# Nanobody replacements against a stress-response A/B barrel protein

The target is a bacterial stress-response A/B barrel domain-containing protein.

Target sequence: MKTIILALLMTTLSSFANGELRHLVFFKFNDAATPEKIAIVEKAFAELPSKIDTVTGFEWGTNVSQEQKDKGFTHAFQLSFKDQAGLDAYLPHPAHKAFVTKLDGIIDDVFVFDYIAQ

Starting nanobody: QWQLVESGGGLVQAGGSLRLSCTASGFTFSSLHMGWYRQTAGNEREWVAWIYTNGGPLYADSVKGRFTISRDNAKNTVYLQMNSLKPEDTAVYYCAADDPAGRSFLSLLYWGQGTPVTVSS

Here is the predicted structure of the unmutated complex.
Amino acid sequence: MKTIILALLMTTLSSFANGELRHLVFFKFNDAATPEKIAIVEKAFAELPSKIDTVTGFEWGTNVSQEQKDKGFTHAFQLSFKDQAGLDAYLPHPAHKAFVTKLDGIIDDVFVFDYIAQ
Amino acid sequence: QWQLVESGGGLVQAGGSLRLSCTASGFTFSSLHMGWYRQTAGNEREWVAWIYTNGGPLYADSVKGRFTISRDNAKNTVYLQMNSLKPEDTAVYYCAADDPAGRSFLSLLYWGQGTPVTVSS
Repeated sequence: MKTIILALLMTTLSSFANGELRHLVFFKFNDAATPEKIAIVEKAFAELPSKIDTVTGFEWGTNVSQEQKDKGFTHAFQLSFKDQAGLDAYLPHPAHKAFVTKLDGIIDDVFVFDYIAQ
Repeated sequence: QWQLVESGGGLVQAGGSLRLSCTASGFTFSSLHMGWYRQTAGNEREWVAWIYTNGGPLYADSVKGRFTISRDNAKNTVYLQMNSLKPEDTAVYYCAADDPAGRSFLSLLYWGQGTPVTVSS
């Protein structure tokens, strides 16, 4: 009755994988950024996961913080990649470069923060 | 001063082939991602092909199976072999470079002067 312990051990061990890389991008728009131009940026960014196969996760939103610590940033985008190689393929990807052109002339600042999920 | 110089464009019959070259100077070529774009009058530049520093290629759907991008780091040159050409491939072809070492997240591509390609029916 004790010969099935191996199967039980396999069900109790967590799968060990490297944490995914999170690529956080925050935008502060300038006075030239009309609501229409901002909507174009939002849509174009949200389309990137379907065009770039190294993206494993995506979400975004606009700032709702009440702490007055946002420094004028209004938009946050979170992308996930399996590892650094996924991000390294994403950044120069032609679809990402095409997206970046939609920021021309309407961005005051960009804040980027990359980390390995713990 | 950096430079990207395209060559190999010209007039060719439909079904024919051309090989474009782009020689880069003023860069660390092995660190560049490289690509080809094309443009017809009155339209935005359209991405055609891309090659990462490690040689990994990407292609636009309209050219897959017909075009091949390659690089020769010893010659600081990227190539576009264009086979089975169609009249729809008629455009000015531009070499493009992305240099991650010298650019911010928002940096745009470096561009060559363009080489015209005409495919007649």

All structures and binding outcomes here are computed predictions, not laboratory measurements.

## Mutant 1

Changing the binder's histidine 33 to methionine and tryptophan 50 to phenylalanine is computed to be unfavorable. Position 33, in CDR1, still touches target Pro92, and position 50, in CDR2, still meets Pro92 and Pro94, but binder Leu109 loses target Lys97. The smaller ring may cover the prolines less well, though either replacement could be responsible. The starting design remains the reference.

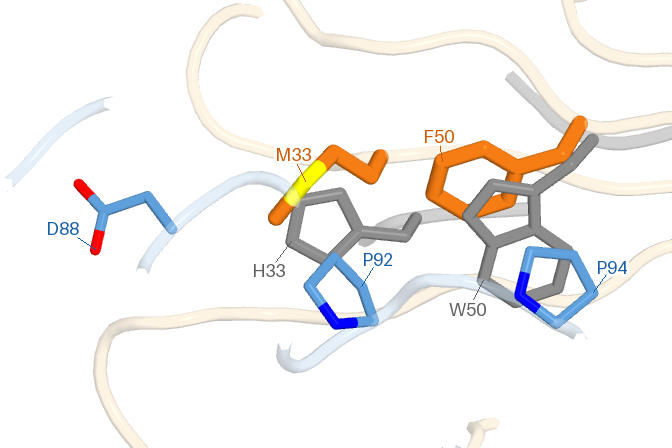
Histidine 33 to methionine and tryptophan 50 to phenylalanine near target Pro92 and Pro94, with old side chains gray, new ones orange and target residues blue. Here and below, any dashes link polar atoms that lie close in one sampled model; the text follows the consensus of the predictions, so the two can differ.

## Mutant 2

In CDR3, aspartate 98 to lysine with leucine 108 to aspartate is computed to be strongly unfavorable. Binder Asp98 normally forms a salt bridge with target Lys97, while Leu108 has no consistent partner. The mutant cannot be placed reliably on the target, plausibly because an attraction becomes a repulsion between lysines.

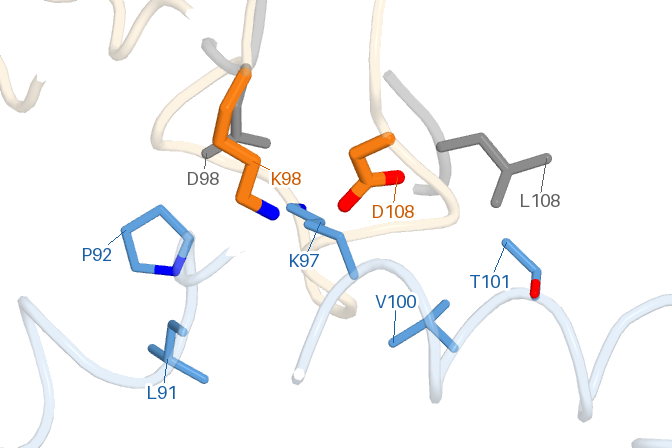
Aspartate 98 to lysine and leucine 108 to aspartate, overlaid on the reference pose near target Lys97 and Val100.

## Mutant 3

Tyrosine 52 to phenylalanine and phenylalanine 105 to valine are together computed to be very unfavorable. In the reference, Tyr52 of CDR2 hydrogen-bonds to the backbone of target Ala89, and Phe105 of CDR3 lies against target Val25, His96, Val110 and Val112. Losing the hydroxyl, the large ring or both could explain why no dependable pose emerges.

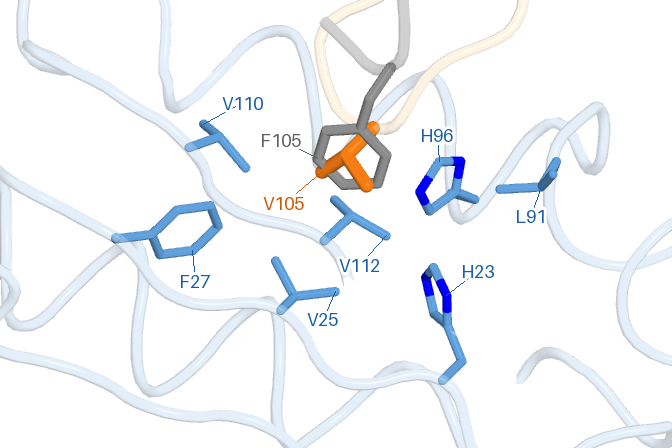
Phenylalanine 105 to valine among target Val25, His96, Val110 and Val112.

## Mutant 4

Serine 104 to aspartate with leucine 108 to lysine is computed to be favorable. Neither original CDR3 residue holds a steady contact, nor does the binder's new aspartate. Lys108, however, forms a salt bridge with the target's own Asp104, the likelier source of the gain, although it is not tested alone. Both replacements enter the reference.

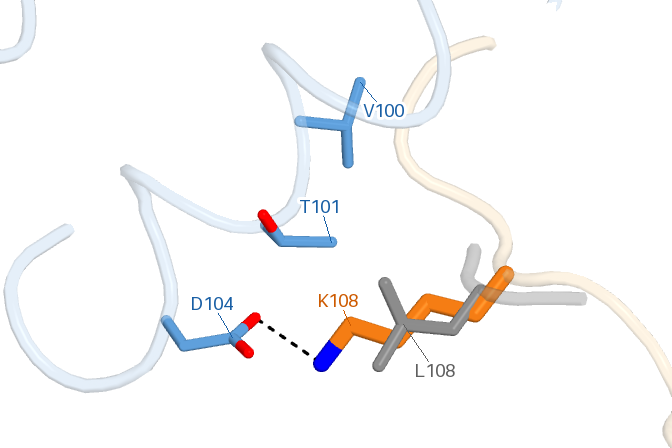
Leucine 108 to lysine beside target Val100, Thr101 and Asp104.

## Mutant 5

Taking phenylalanine 105 to glutamine and leucine 106 to serine is computed to be unfavorable. Both original side chains rest on target Val110, part of a hydrophobic strand surface. Gln105 finds no stable partner, Ser106 only grazes target Lys97, the pose shifts, and binder Lys108 loses its salt bridge. The nonpolar pair probably helps hold CDR3 in place.

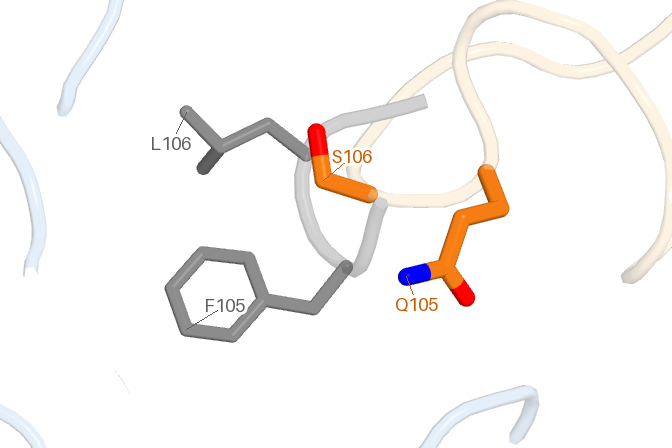
Phenylalanine 105 to glutamine and leucine 106 to serine, with the old binder overlaid on the new pose.

## Mutant 6

On its own, phenylalanine 105 to glutamate is computed to be unfavorable. The glutamate touches target Val25, Val110 and Val112 but lacks the ring's contacts with Phe27 and His96. Burying a charge among valines without a polar partner probably costs more than the packing gained elsewhere in CDR3 repays.

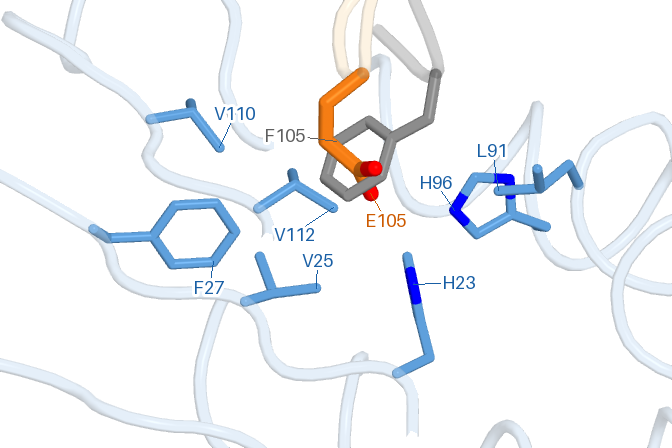
Phenylalanine 105 to glutamate near target His23, Val25, His96 and Val110.

## Mutant 7

Arginine 103 to glutamate, in CDR3, is computed to be about neutral. The arginine has no steady contact in the reference, whereas the glutamate forms a salt bridge with target Lys97, and binder Phe105 picks up target Leu103. These added contacts leave the lack of benefit unexplained, and the replacement is not kept.

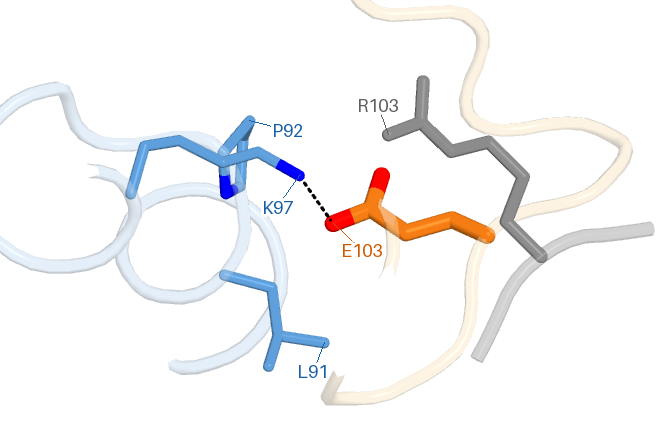
Arginine 103 to glutamate beside target Leu91, Pro92 and Lys97.

## Mutant 8

Pairing tryptophan 50 to isoleucine with lysine 108 to tyrosine is computed to be strongly unfavorable. Ile50 keeps target Pro94 but no longer reaches Pro92, and Tyr108 gives up the salt bridge to target Asp104. Binder Phe105 also loses target His96, so the penalty may reflect damage at several sites.

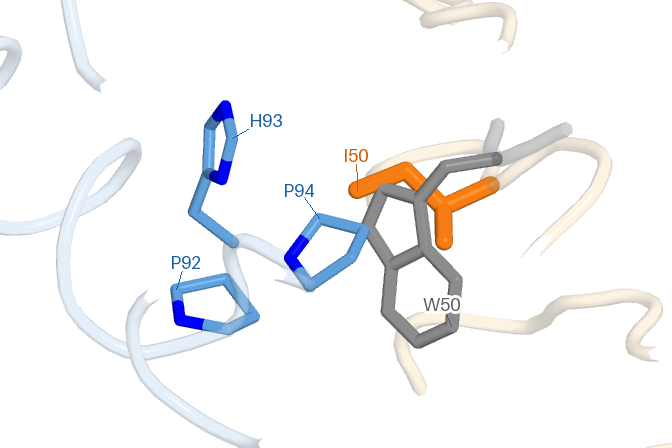
Tryptophan 50 to isoleucine next to target Pro92, His93 and Pro94.

## Mutant 9

Histidine 33 to lysine plus serine 107 to aspartate is computed to be highly unfavorable. In the reference, His33 leans on target Pro92, and Ser107 in CDR3 makes a backbone hydrogen bond to target Lys97. Either site may tolerate a charge poorly, but with no trustworthy pose the cause stays open.

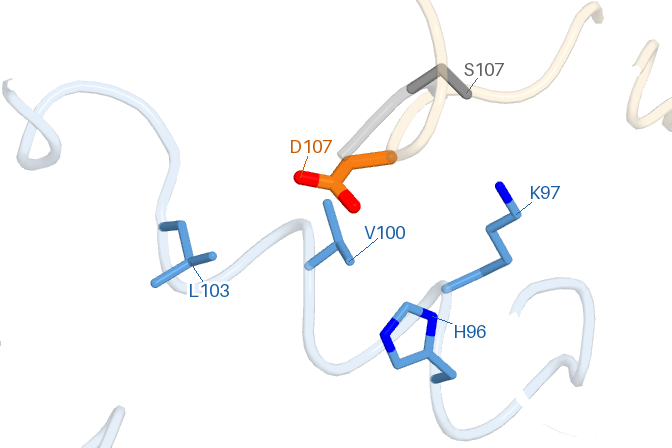
Serine 107 to aspartate, overlaid on the reference pose near target His96, Lys97 and Val100.

## Mutant 10

The single replacement of aspartate 98 to tryptophan is computed to be unfavorable. The indole spreads over target Leu91, Pro92 and Lys97, and binder Phe105 gains contacts with target Lys97 and Val100. The salt bridge is gone, however, suggesting that charge pairing here is worth more than extra surface.

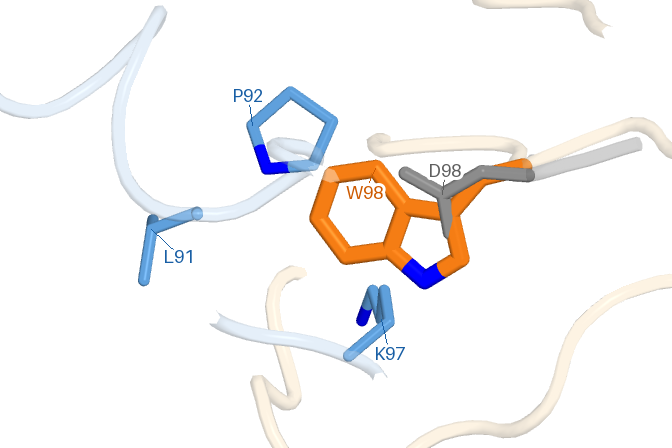
Aspartate 98 to tryptophan with target Leu91, Pro92 and Lys97.

## Mutant 11

Leucine 58 to serine, in CDR2, is computed to be very unfavorable. The leucine sits against target His93, and with serine the binder has no reliable placement. This modest-looking contact may be an important support that a short polar side chain cannot supply.

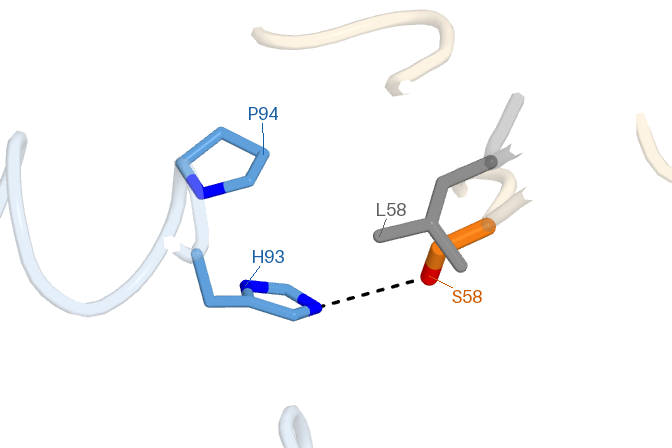
Leucine 58 to serine beside target His93 and Pro94.

## Mutant 12

Together, tyrosine 52 to histidine and serine 107 to aspartate are computed to be strongly unfavorable. No convincing pose results. Histidine may be too short to reproduce the tyrosine's hydrogen bond to target Ala89 and its packing against Ala89 and Pro92. Binder Asp107 also appears in mutant 9, however, and could account for both outcomes.

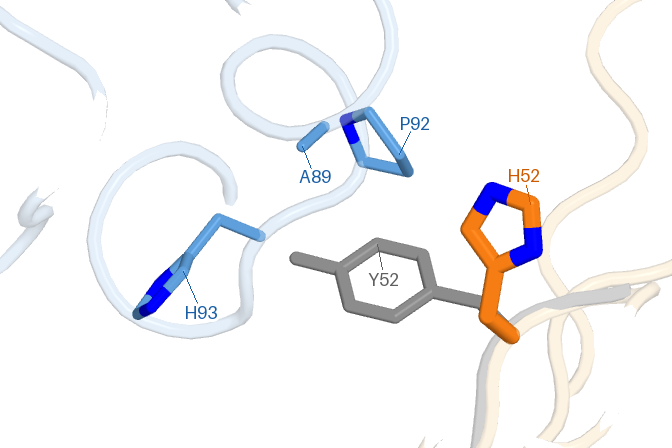
Tyrosine 52 to histidine, overlaid on the reference pose near target Ala89, Pro92 and His93.

## Mutant 13

Proline 100 to alanine with arginine 103 to glutamate is computed to be favorable. Unlike the arginine, Glu103 pairs with target Lys97 and touches Leu91, while binder Lys108 gains target Val100. Binder position 100 has no steady contact before or after. Since Glu103 alone is neutral, removing the proline may let CDR3 settle and make better use of the salt bridge. This mutant becomes the reference.

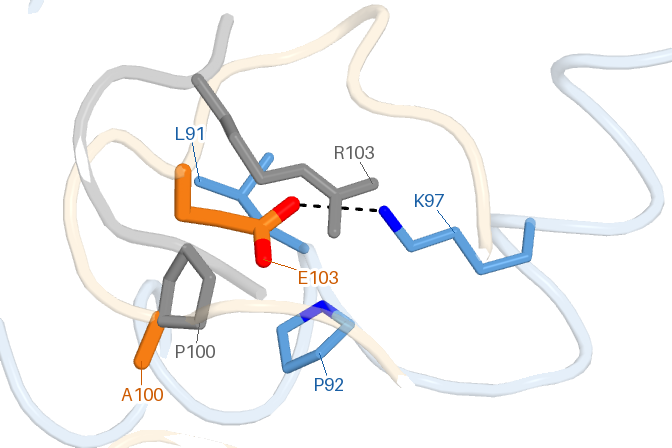
Proline 100 to alanine and arginine 103 to glutamate, with target Leu91, Pro92 and Lys97.

## Mutant 14

The combination of tryptophan 50 to leucine and phenylalanine 105 to methionine is computed to be essentially neutral. Met105 retains target Val25, Phe27, Val110 and Val112, as suits a flexible nonpolar chain, but loses Phe45, His96 and Phe99. Leu50 only brushes the target prolines that tryptophan covers. The contacts do not explain why these losses cost so little. The reference is unchanged.

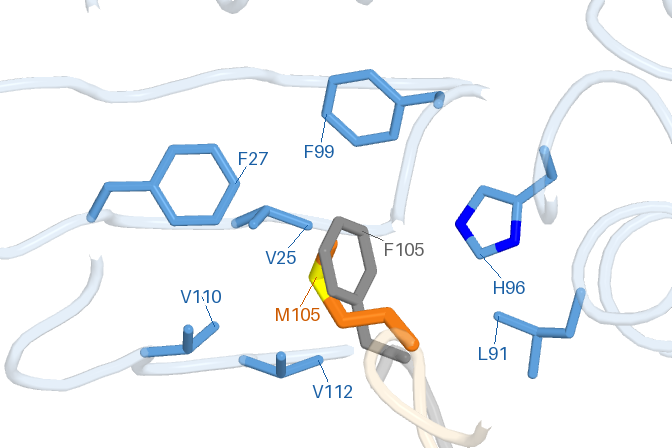
Phenylalanine 105 to methionine among target Val25, Phe27, Val110 and Val112.

## Mutant 15

Changing aspartate 98 to glycine and phenylalanine 105 to glycine is computed to be highly unfavorable. Position 98 loses its salt bridge to target Lys97, and position 105 its hydrophobic contacts. The binder adopts a different pose, with Gly105 just skimming target Glu42 and Trp60. Two glycines probably loosen CDR3 as well as removing its anchors.

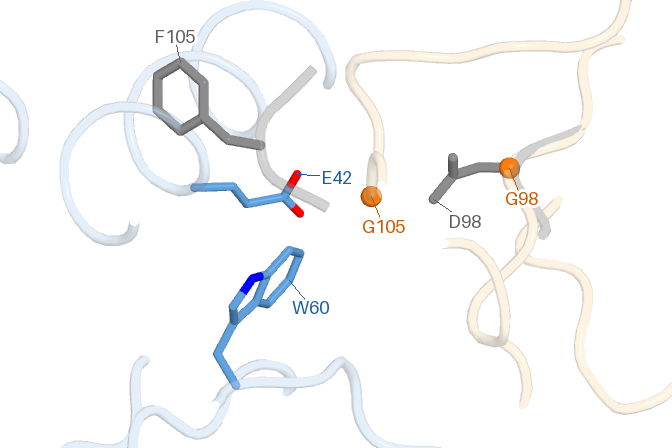
Aspartate 98 and phenylalanine 105 to glycine, with the old binder overlaid on the new pose near target Glu42 and Trp60.

## Mutant 16

Phenylalanine 105 to tyrosine is computed to be strongly unfavorable. The ring abandons its pocket contacts and touches only target Leu91, and binder Glu103 loses its salt bridge. A new hydrogen bond from binder Trp50 to the backbone of target Pro92 does not compensate. The pocket may have no room for a hydroxyl at the tip of a rigid ring.

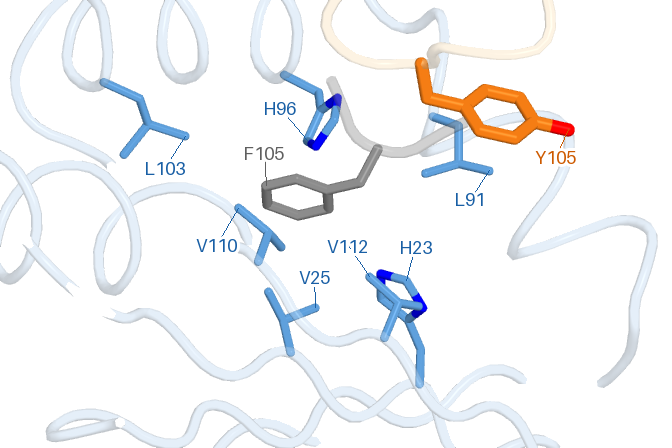
Phenylalanine 105 to tyrosine near target Val25, Leu91, His96 and Val110.

## Mutant 17

In the current reference, phenylalanine 105 to glutamate is computed to be favorable. The glutamate trades most of the ring's packing for hydrogen bonds to target His23 and His96, while keeping Val25. Those bonds are absent in mutant 6, which differs only at binder positions 100 and 103. Ala100 and Glu103 may therefore position the loop so that the carboxylate reaches the histidines. The replacement is kept.

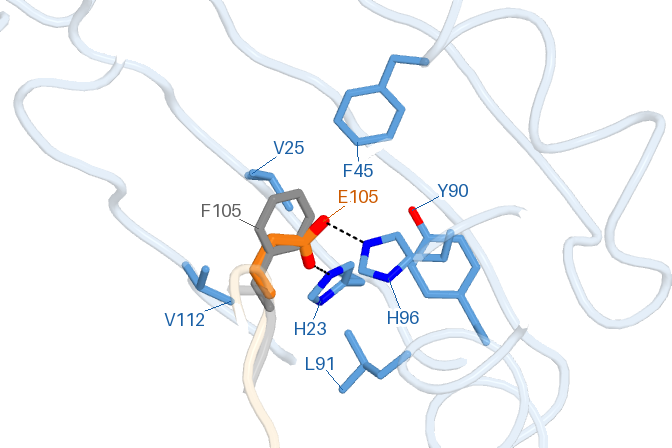
Phenylalanine 105 to glutamate with target His23, Val25 and His96.

## What the predictions favor

Mutant 17 is the best design overall, and is computed to be far more favorable than the start. It carries proline 100 to alanine, arginine 103 to glutamate, serine 104 to aspartate, phenylalanine 105 to glutamate and leucine 108 to lysine.

Final nanobody: QWQLVESGGGLVQAGGSLRLSCTASGFTFSSLHMGWYRQTAGNEREWVAWIYTNGGPLYADSVKGRFTISRDNAKNTVYLQMNSLKPEDTAVYYCAADDAAGEDELSKLYWGQGTPVTVSS

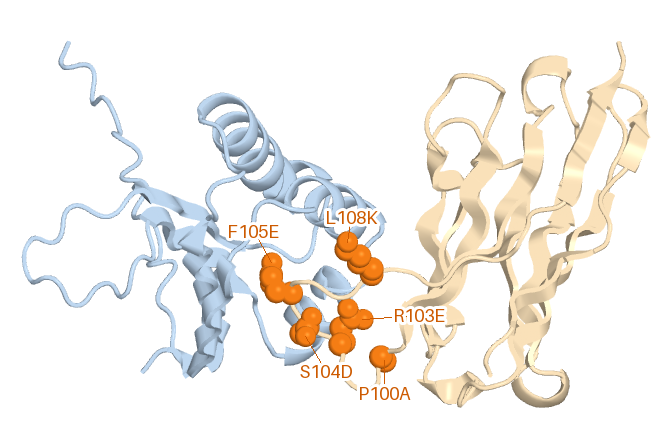
The final complex, with the target pale blue, the binder pale orange and side chains that differ from the start as orange spheres.

Along the target stretch from Ala89 to Pro94, the predictions favor rings and nonpolar side chains: binder His33, framework Trp47, Trp50, Tyr52 and Leu58, although leucine at 50 is tolerated in one pairing. In CDR3 they favor complementary charges, with Asp98 and Glu103 facing target Lys97, the latter helping when accompanied by Ala100, and Lys108 facing target Asp104. Binder Leu106 and Leu109 add packing, and Ser107 a backbone hydrogen bond.

Binder position 105 can meet the pocket's hydrophobic lining with phenylalanine or, apparently, methionine. Glutamate is predicted to do better, but only when it reaches target His23 and His96. The predictions argue against an unpartnered charge or a tyrosine there, serine at 58, and loss of the acid at 98. Small residues at 105 and aspartate at 107 also look risky, though they appear only alongside other replacements.